# Minibinder substitutions against a 3-hydroxyacyl-CoA dehydrogenase C-terminal domain-containing protein

Target, a bacterial 3-hydroxyacyl-CoA dehydrogenase C-terminal domain-containing protein: MKKEQSGYVLDSLLIPLLVAGLKLWANGVADAATIDKTWMIATGSPFGPMAILDKNGMKTNYNIFNELAKTDPSLQQPAEKLKAELVDTNKLGEATGEGFYQYPNPAYLAKDFLSLSD

Starting binder, 69 residues in three helices: SNITEDERVFIELAIELYEEHKAKGKATKDSKRVYRLLKRYFDGGIDREEFYRRLYAFLREVQERARRQ

Predicted starting complex, target first:
Amino acid sequence: MKKEQSGYVLDSLLIPLLVAGLKLWANGVADAATIDKTWMIATGSPFGPMAILDKNGMKTNYNIFNELAKTDPSLQQPAEKLKAELVDTNKLGEATGEGFYQYPNPAYLAKDFLSLSD
Amino acid sequence: SNITEDERVFIELAIELYEEHKAKGKATKDSKRVYRLLKRYFDGGIDREEFYRRLYAFLREVQERARRQ
């Protein structure tokens, strides 16, 4: 999916999307599946931001968010939550078999995760 | 409206990408329905409690429809 056509998400929009998804999750607004379902249904994208974080890997995500938190204090708590709940528990994403989702059969690949209807 | 800044950023990005996909003729009935809900919340037409009530009901409906097929 990293090589998916740019109509999915422009490069300049990827980091803002991941930040927004992280903040919604970290602040208890919605769970990861709800965030991703909403995005995927609205945009037609094959993945939502939380699945993308699992593909990036949580150590990489944490390093990015921790650096951004130096100029955006609202990211300090979300980055710390990501570290405590995922990085420190070795739920690093797809590569470790668990992140926000379980692998190899994550919920966002299930046929009943969302419907594509006309 | 009591929309939070985090929600506003996420919804704005979703609306922008939806409009791009609609312009390419790729909008579906489900994408249009969730877009209208997101837009109403973004514009202040419903409050946060009502937004999430409708969002979860919509997502449940979509999943149940997929299971019947």
């Amino acid at each position: 999916m990293k090589k998916e056509q740019s109509g999915y998400v422009l490069d300049s929009l990827l980091i803002p999307l991941l930040v927004a998804g992280l903040k919604l999750w970290a602040n208890g607004v919605a769970d990861a599946a709800t965030i991703d379902k909403t995005w995927m249904i609205a945009t037609g994208s094959p993945f939502g931001p939380m699945a993308i974080l699992d593909k990036n890997g949580m150590k990489t995500n944490y390093n990015i968010f921790n650096e951004l938190a130096k100029t955006d204090p609202s990211l300090q708590q979300p980055a710390e939550k990501l570290k405590a709940e995922l990085v420190d528990t070795n739920k690093l994403g797809e590569a470790t078999g668990e992140g926000f989702y379980q692998y190899p059969n994550p919920a966002y690949l299930a046929k009943d995760f969302l419907s594509l209807s006309d | 409206s009591n929309i939070t800044e985090d929600e506003r950023v996420f919804i704005e990005l979703a609306i922008e990408l939806y409009e791009e996909h609609k312009a390419k003729g790729k909008a579906t009935k489900d994408s249009k329905r969730v877009y209208r809900l997101l837009k109403r919340y973004f514009d202040g037409g419903i409050d946060r409690e009502e937004f999430y009530r409708r969002l979860y009901a919509f997502l449940r409906e979509v999943q149940e429809r997929a299971r019947r097929q």

The target site is mostly helical, with nonpolar residues such as Leu17, Leu24, Ile35 and Trp39, polar ones such as Lys23 and Asn27, and a loop near the C-terminus carrying Asp112 and Ser115. All structures and outcomes here are model predictions, not experimental results. Each design is built on and compared with the baseline, the best design so far.

## Design 1: A14G

Binder Ala14, in helix 1, rests against target Trp39. Glycine is predicted to make the binder far less sticky, and no reliable pose emerges. Removing the methyl group probably costs both packing and helix stability.

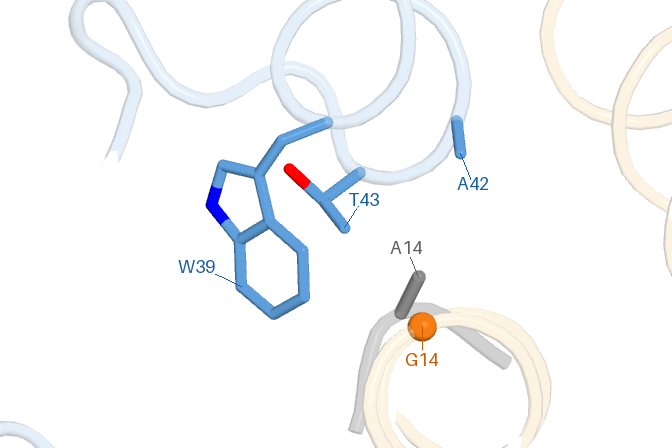
A14G near target Trp39, Ala42 and Thr43, with the old side chain gray, the new one orange and target residues blue. Only one of the repeated predictions is pictured each time, with dashes for its possible hydrogen bonds; only those that persist from model to model count as bonds in the text.

## Design 2: S31W

Binder Ser31, in helix 2, touches target Ala42. For predicted binding, tryptophan is strongly detrimental. The model cannot place the binder confidently, perhaps because the indole has no room.

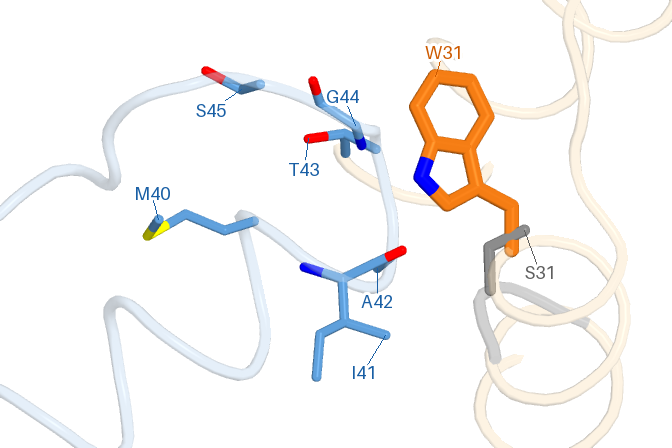
S31W beside target Met40 through Ser45.

## Design 3: E7Y

Binder Glu7, in helix 1, lies against target Leu24 and Val29. Tyrosine leaves the modelled hold much looser, with no dependable pose. A rigid ring may not fit where flexible glutamate does.

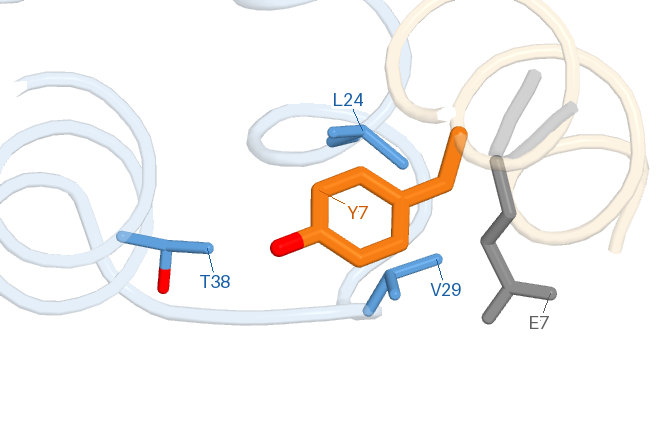
E7Y overlaid on the baseline pose, with target Leu24, Val29 and Thr38.

## Design 4: H21L

Binder His21, in helix 1, touches target Thr43 and hydrogen-bonds to its backbone. The computed call on leucine is strongly favorable, and this becomes the baseline.

Leu21 gives up the hydrogen bond and packs against target Thr43 and Gly44, suggesting that nonpolar cover is worth more here. Elsewhere, binder Asp6 gains a salt bridge to target Lys23, binder Leu59 reaches target Thr34, and binder Arg65 hydrogen-bonds to target Ser115.

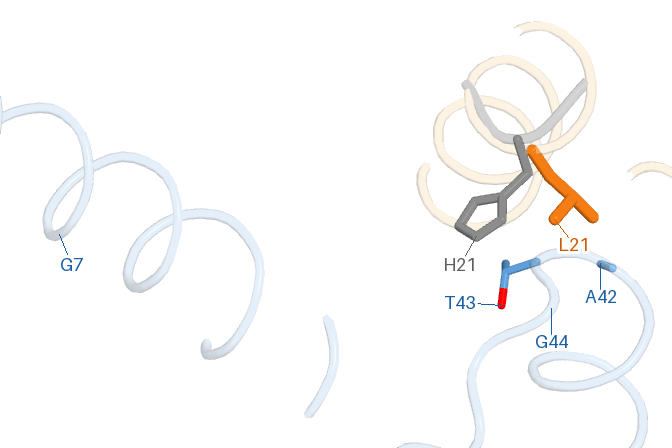
H21L with target Gly7, Ala42, Thr43 and Gly44.

## Design 5: K29R

Binder Lys29, in helix 2, only grazes target Asp118. Predicted binding with arginine is about unchanged, so lysine stays. Arg29 makes no lasting target contact, as expected of a peripheral position.

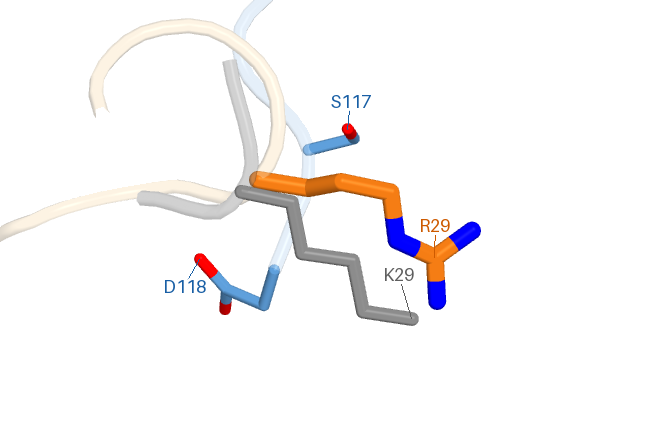
K29R near target Ser117 and Asp118.

## Design 6: Y18F

Binder Tyr18, in helix 1, leans on target Ala42. Phenylalanine makes the binder less sticky in the model. The ring still meets Ala42, so the contacts do not explain why removing the hydroxyl matters.

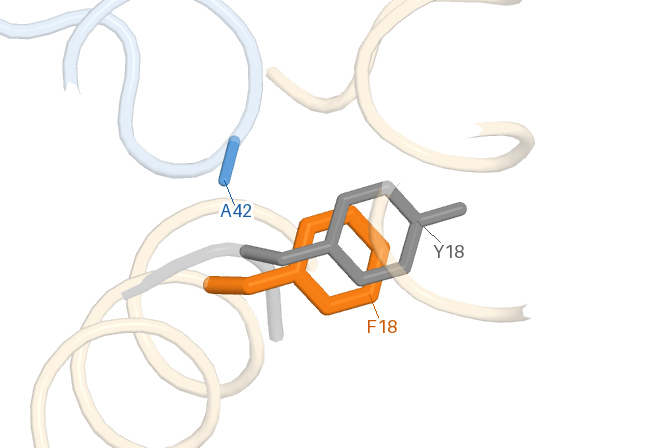
Y18F beside target Ala42.

## Design 7: L13F

Binder Leu13, in helix 1, fits against the target's Leu13, Pro16, Leu17 and Trp39. Phenylalanine is predicted to be highly detrimental. It loses target Leu13, and binder Arg65 loses its bond to target Ser115. The flat ring probably fits this surface less well than a branched chain.

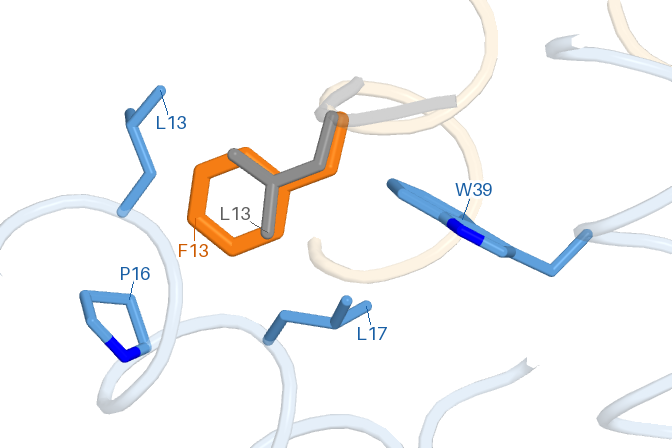
L13F with the target's Leu13, Pro16, Leu17 and Trp39.

## Design 8: D6N

Binder Asp6, in helix 1, forms a salt bridge with target Lys23 and a hydrogen bond with target Asn27. Asparagine leaves the predicted hold far looser. It still touches Lys23, but both bonds disappear, as does the one from binder Arg65. Since the side chains are similar in size, charge is the likely difference.

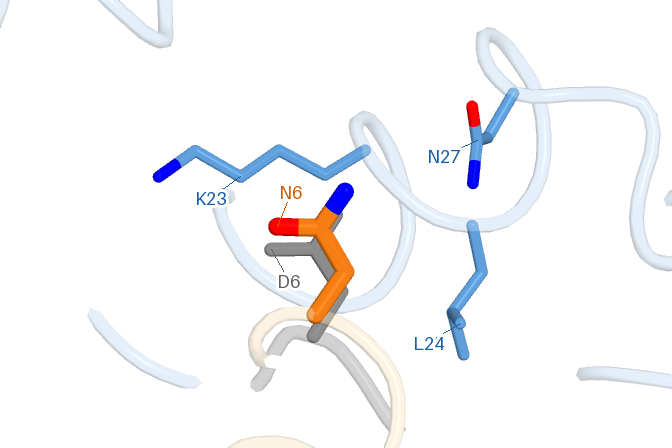
D6N with target Lys23, Leu24 and Asn27.

## Design 9: F10T

Binder Phe10, in helix 1, nestles among target Leu17, Leu24, Ile35 and Trp39. The computed call on threonine is strongly unfavorable, and the pose becomes uncertain. A small polar residue presumably leaves this hydrophobic pocket unfilled.

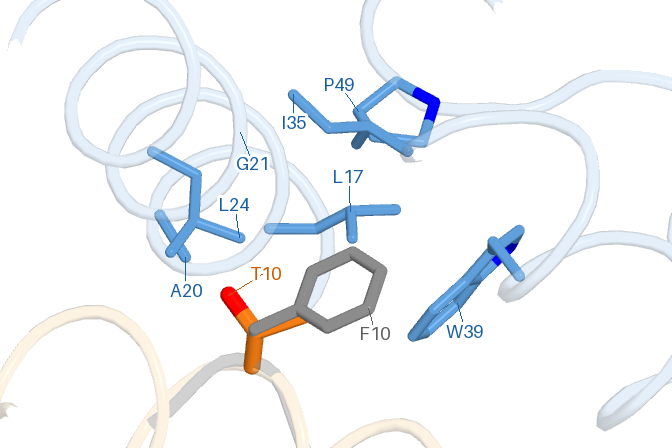
F10T overlaid on the baseline pose, with target Leu17, Leu24, Ile35 and Trp39 among the residues shown.

## Design 10: A66H

Binder Ala66, in helix 3, touches target Asp112 and Ser115. Predicted binding with histidine is reduced. His66 keeps those contacts and hydrogen-bonds to the backbone of target Lys111 and Asp112, but binder Arg67 loses contact with Asp112. The new bonds may not repay the cost of extra bulk.

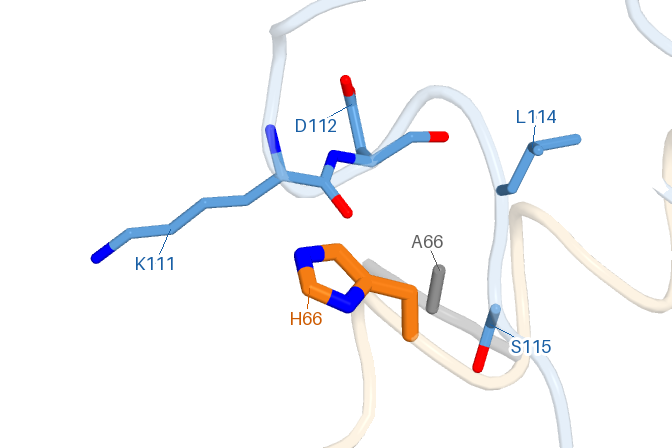
A66H with target Lys111, Asp112, Leu114 and Ser115.

## Design 11: L38F

Binder Leu38, in helix 2, sits on target Thr38. Phenylalanine is predicted to make the binder much less sticky. It adds a contact with target Ala42, while binder Leu59, Arg65 and Arg67 lose theirs with target Thr34, Ser115 and Asp112, respectively. The ring may push helix 3 out of position.

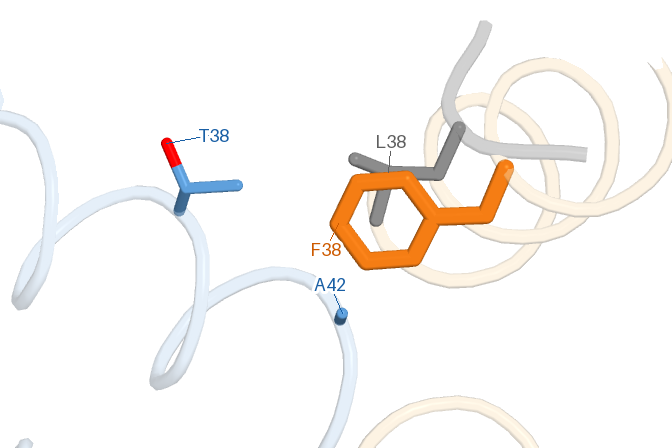
L38F with target Thr38 and Ala42.

## Design 12: A14G

Binder Ala14 still rests on target Trp39 in the Leu21 baseline. Here too, glycine is strongly detrimental to predicted binding. Gly14 only skims target Trp39 and Thr43, and the bond from binder Arg65 disappears. Leu21 apparently cannot compensate for the missing methyl group.

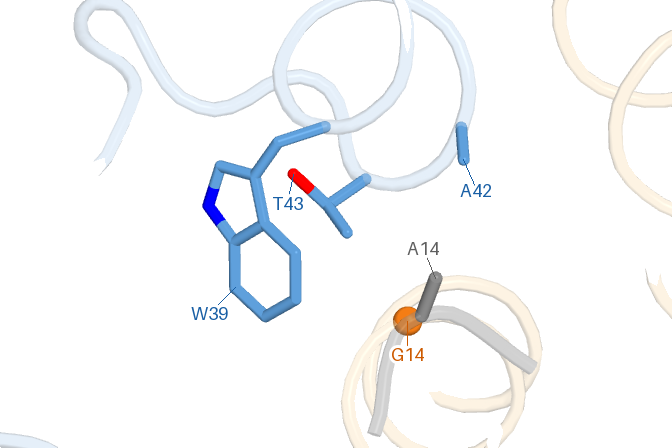
A14G near target Trp39, Ala42 and Thr43.

## Design 13: A66M

Methionine replaces binder Ala66, next to target Asp112 and Ser115. The modelled hold is much looser. Met66 touches the same residues, so the contacts offer no explanation. Together with A66H, the result suggests that this loop prefers a small neighbor.

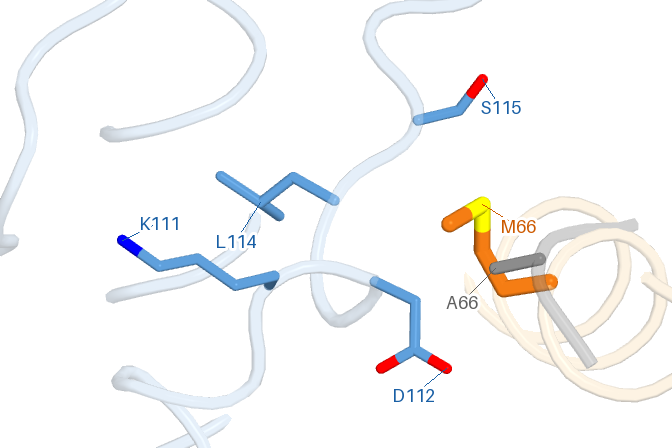
A66M with target Lys111, Asp112, Leu114 and Ser115.

## Design 14: L21Y

Binder Leu21 covers target Thr43 and Gly44. The computed call on tyrosine is neutral, so leucine stays. Tyr21 covers the same pair, while binder Ser31 trades its contact with target Ala42 for a hydrogen bond to the backbone of target Ile41. Either side chain seems to offer enough nonpolar surface.

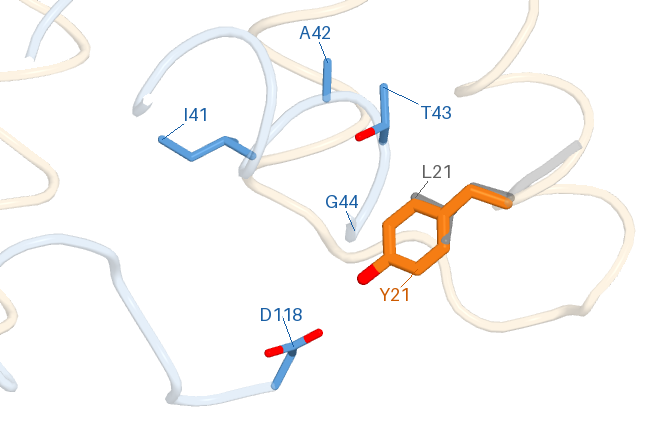
L21Y with target Ile41 through Gly44 and Asp118.

## Design 15: S31Y

Tyrosine replaces binder Ser31, beside target Ala42. Predicted binding is sharply reduced, and the model settles on no trustworthy pose. As with tryptophan, crowding is the likely cause.

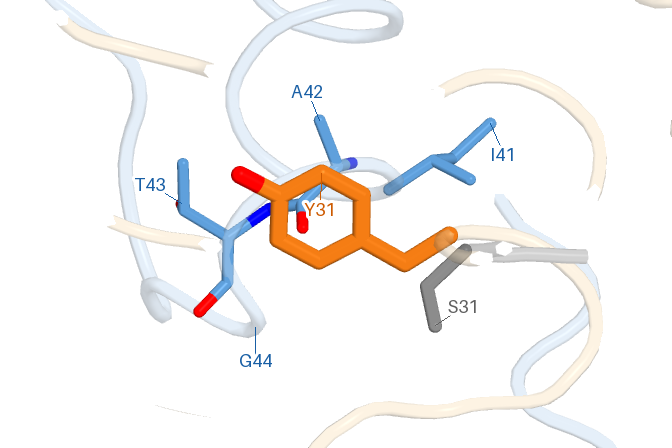
S31Y overlaid on the baseline pose, with target Ile41 through Gly44.

## Design 16: L17G

Binder Leu17, in helix 1, presses against target Trp39 and Thr43. Glycine is predicted to make the binder stickier, and this becomes the baseline, alongside H21L.

Gly17 only brushes target Ala42 and Thr43, and binder Tyr18 loses its contact with Ala42. These losses do not explain the gain. Glycine usually destabilizes helices, but removing the leucine may relieve crowding.

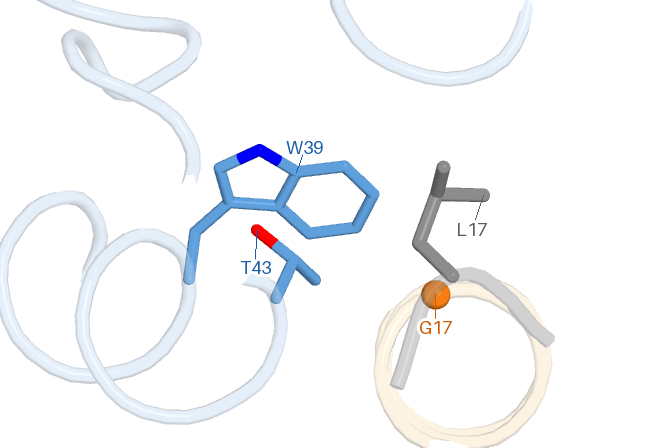
L17G with target Trp39 and Thr43.

## Design 17: F10L

In this baseline, binder Phe10 contacts target Leu17, Ala20, Leu24, Ile35 and Trp39. Leucine is highly detrimental to predicted binding. It retains only Ala20 and Leu24, and new contacts from binder Glu7, Val9 and Lys29 do not compensate. Hydrophobicity alone seems insufficient without the ring's reach.

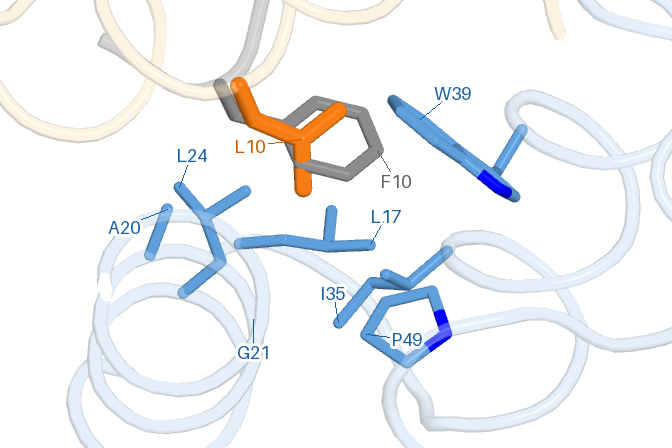
F10L with target Leu17, Ala20, Leu24, Ile35 and Trp39 among the residues shown.

## Design 18: Y56L

Binder Tyr56, in helix 3, lies against target Thr34. Leucine leaves the predicted hold about as it was, so tyrosine stays. Leu56 scarcely reaches Thr34, suggesting that this contact contributes little.

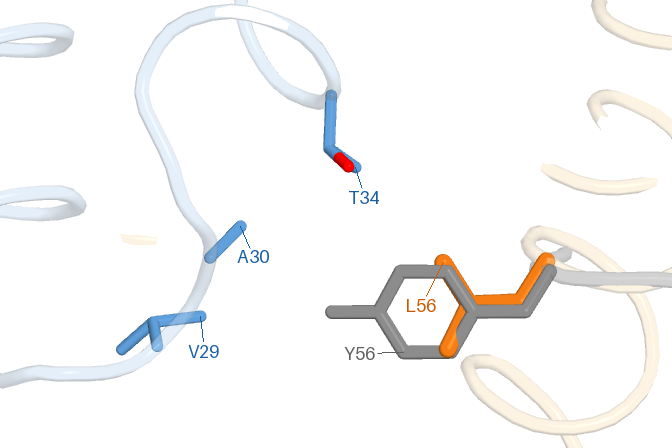
Y56L with target Val29, Ala30 and Thr34.

## The final design

The best design overall is H21L+L17G: SNITEDERVFIELAIEGYEELKAKGKATKDSKRVYRLLKRYFDGGIDREEFYRRLYAFLREVQERARRQ

It is predicted to bind far better than the starting binder, with a confidently modelled interface.

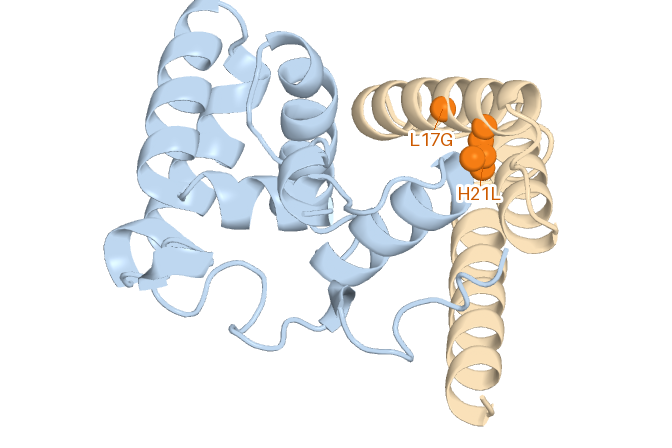
The final complex, with the target pale blue, the binder pale orange and the substituted positions as orange spheres.

## What this target wants

The predictions favor a closely fitted helix 1. Binder Phe10 fills the pocket around target Leu17, Ile35 and Trp39, while binder Leu13 and Ala14 supply a branched chain and a methyl group against Trp39. Binder position 6 favors a negative charge near target Lys23 and Asn27. Position 21 favors leucine or tyrosine over target Thr43 and Gly44, and position 17 does better with glycine than leucine.

Binder helices 2 and 3 extend the interface, with Val34, Leu38, Phe58 and Leu59 along target Thr34 through Ala42, and Arg67 paired with target Asp112. Of these, only Leu38 is tested. Binder positions 29 and 56 tolerate the substitutions tried.

The predictions argue against aromatic replacements at binder positions 7, 13, 31 and 38, larger residues at 66, smaller ones at 10 and 14, and removing the Tyr18 hydroxyl. Fit appears to matter more than added contacts.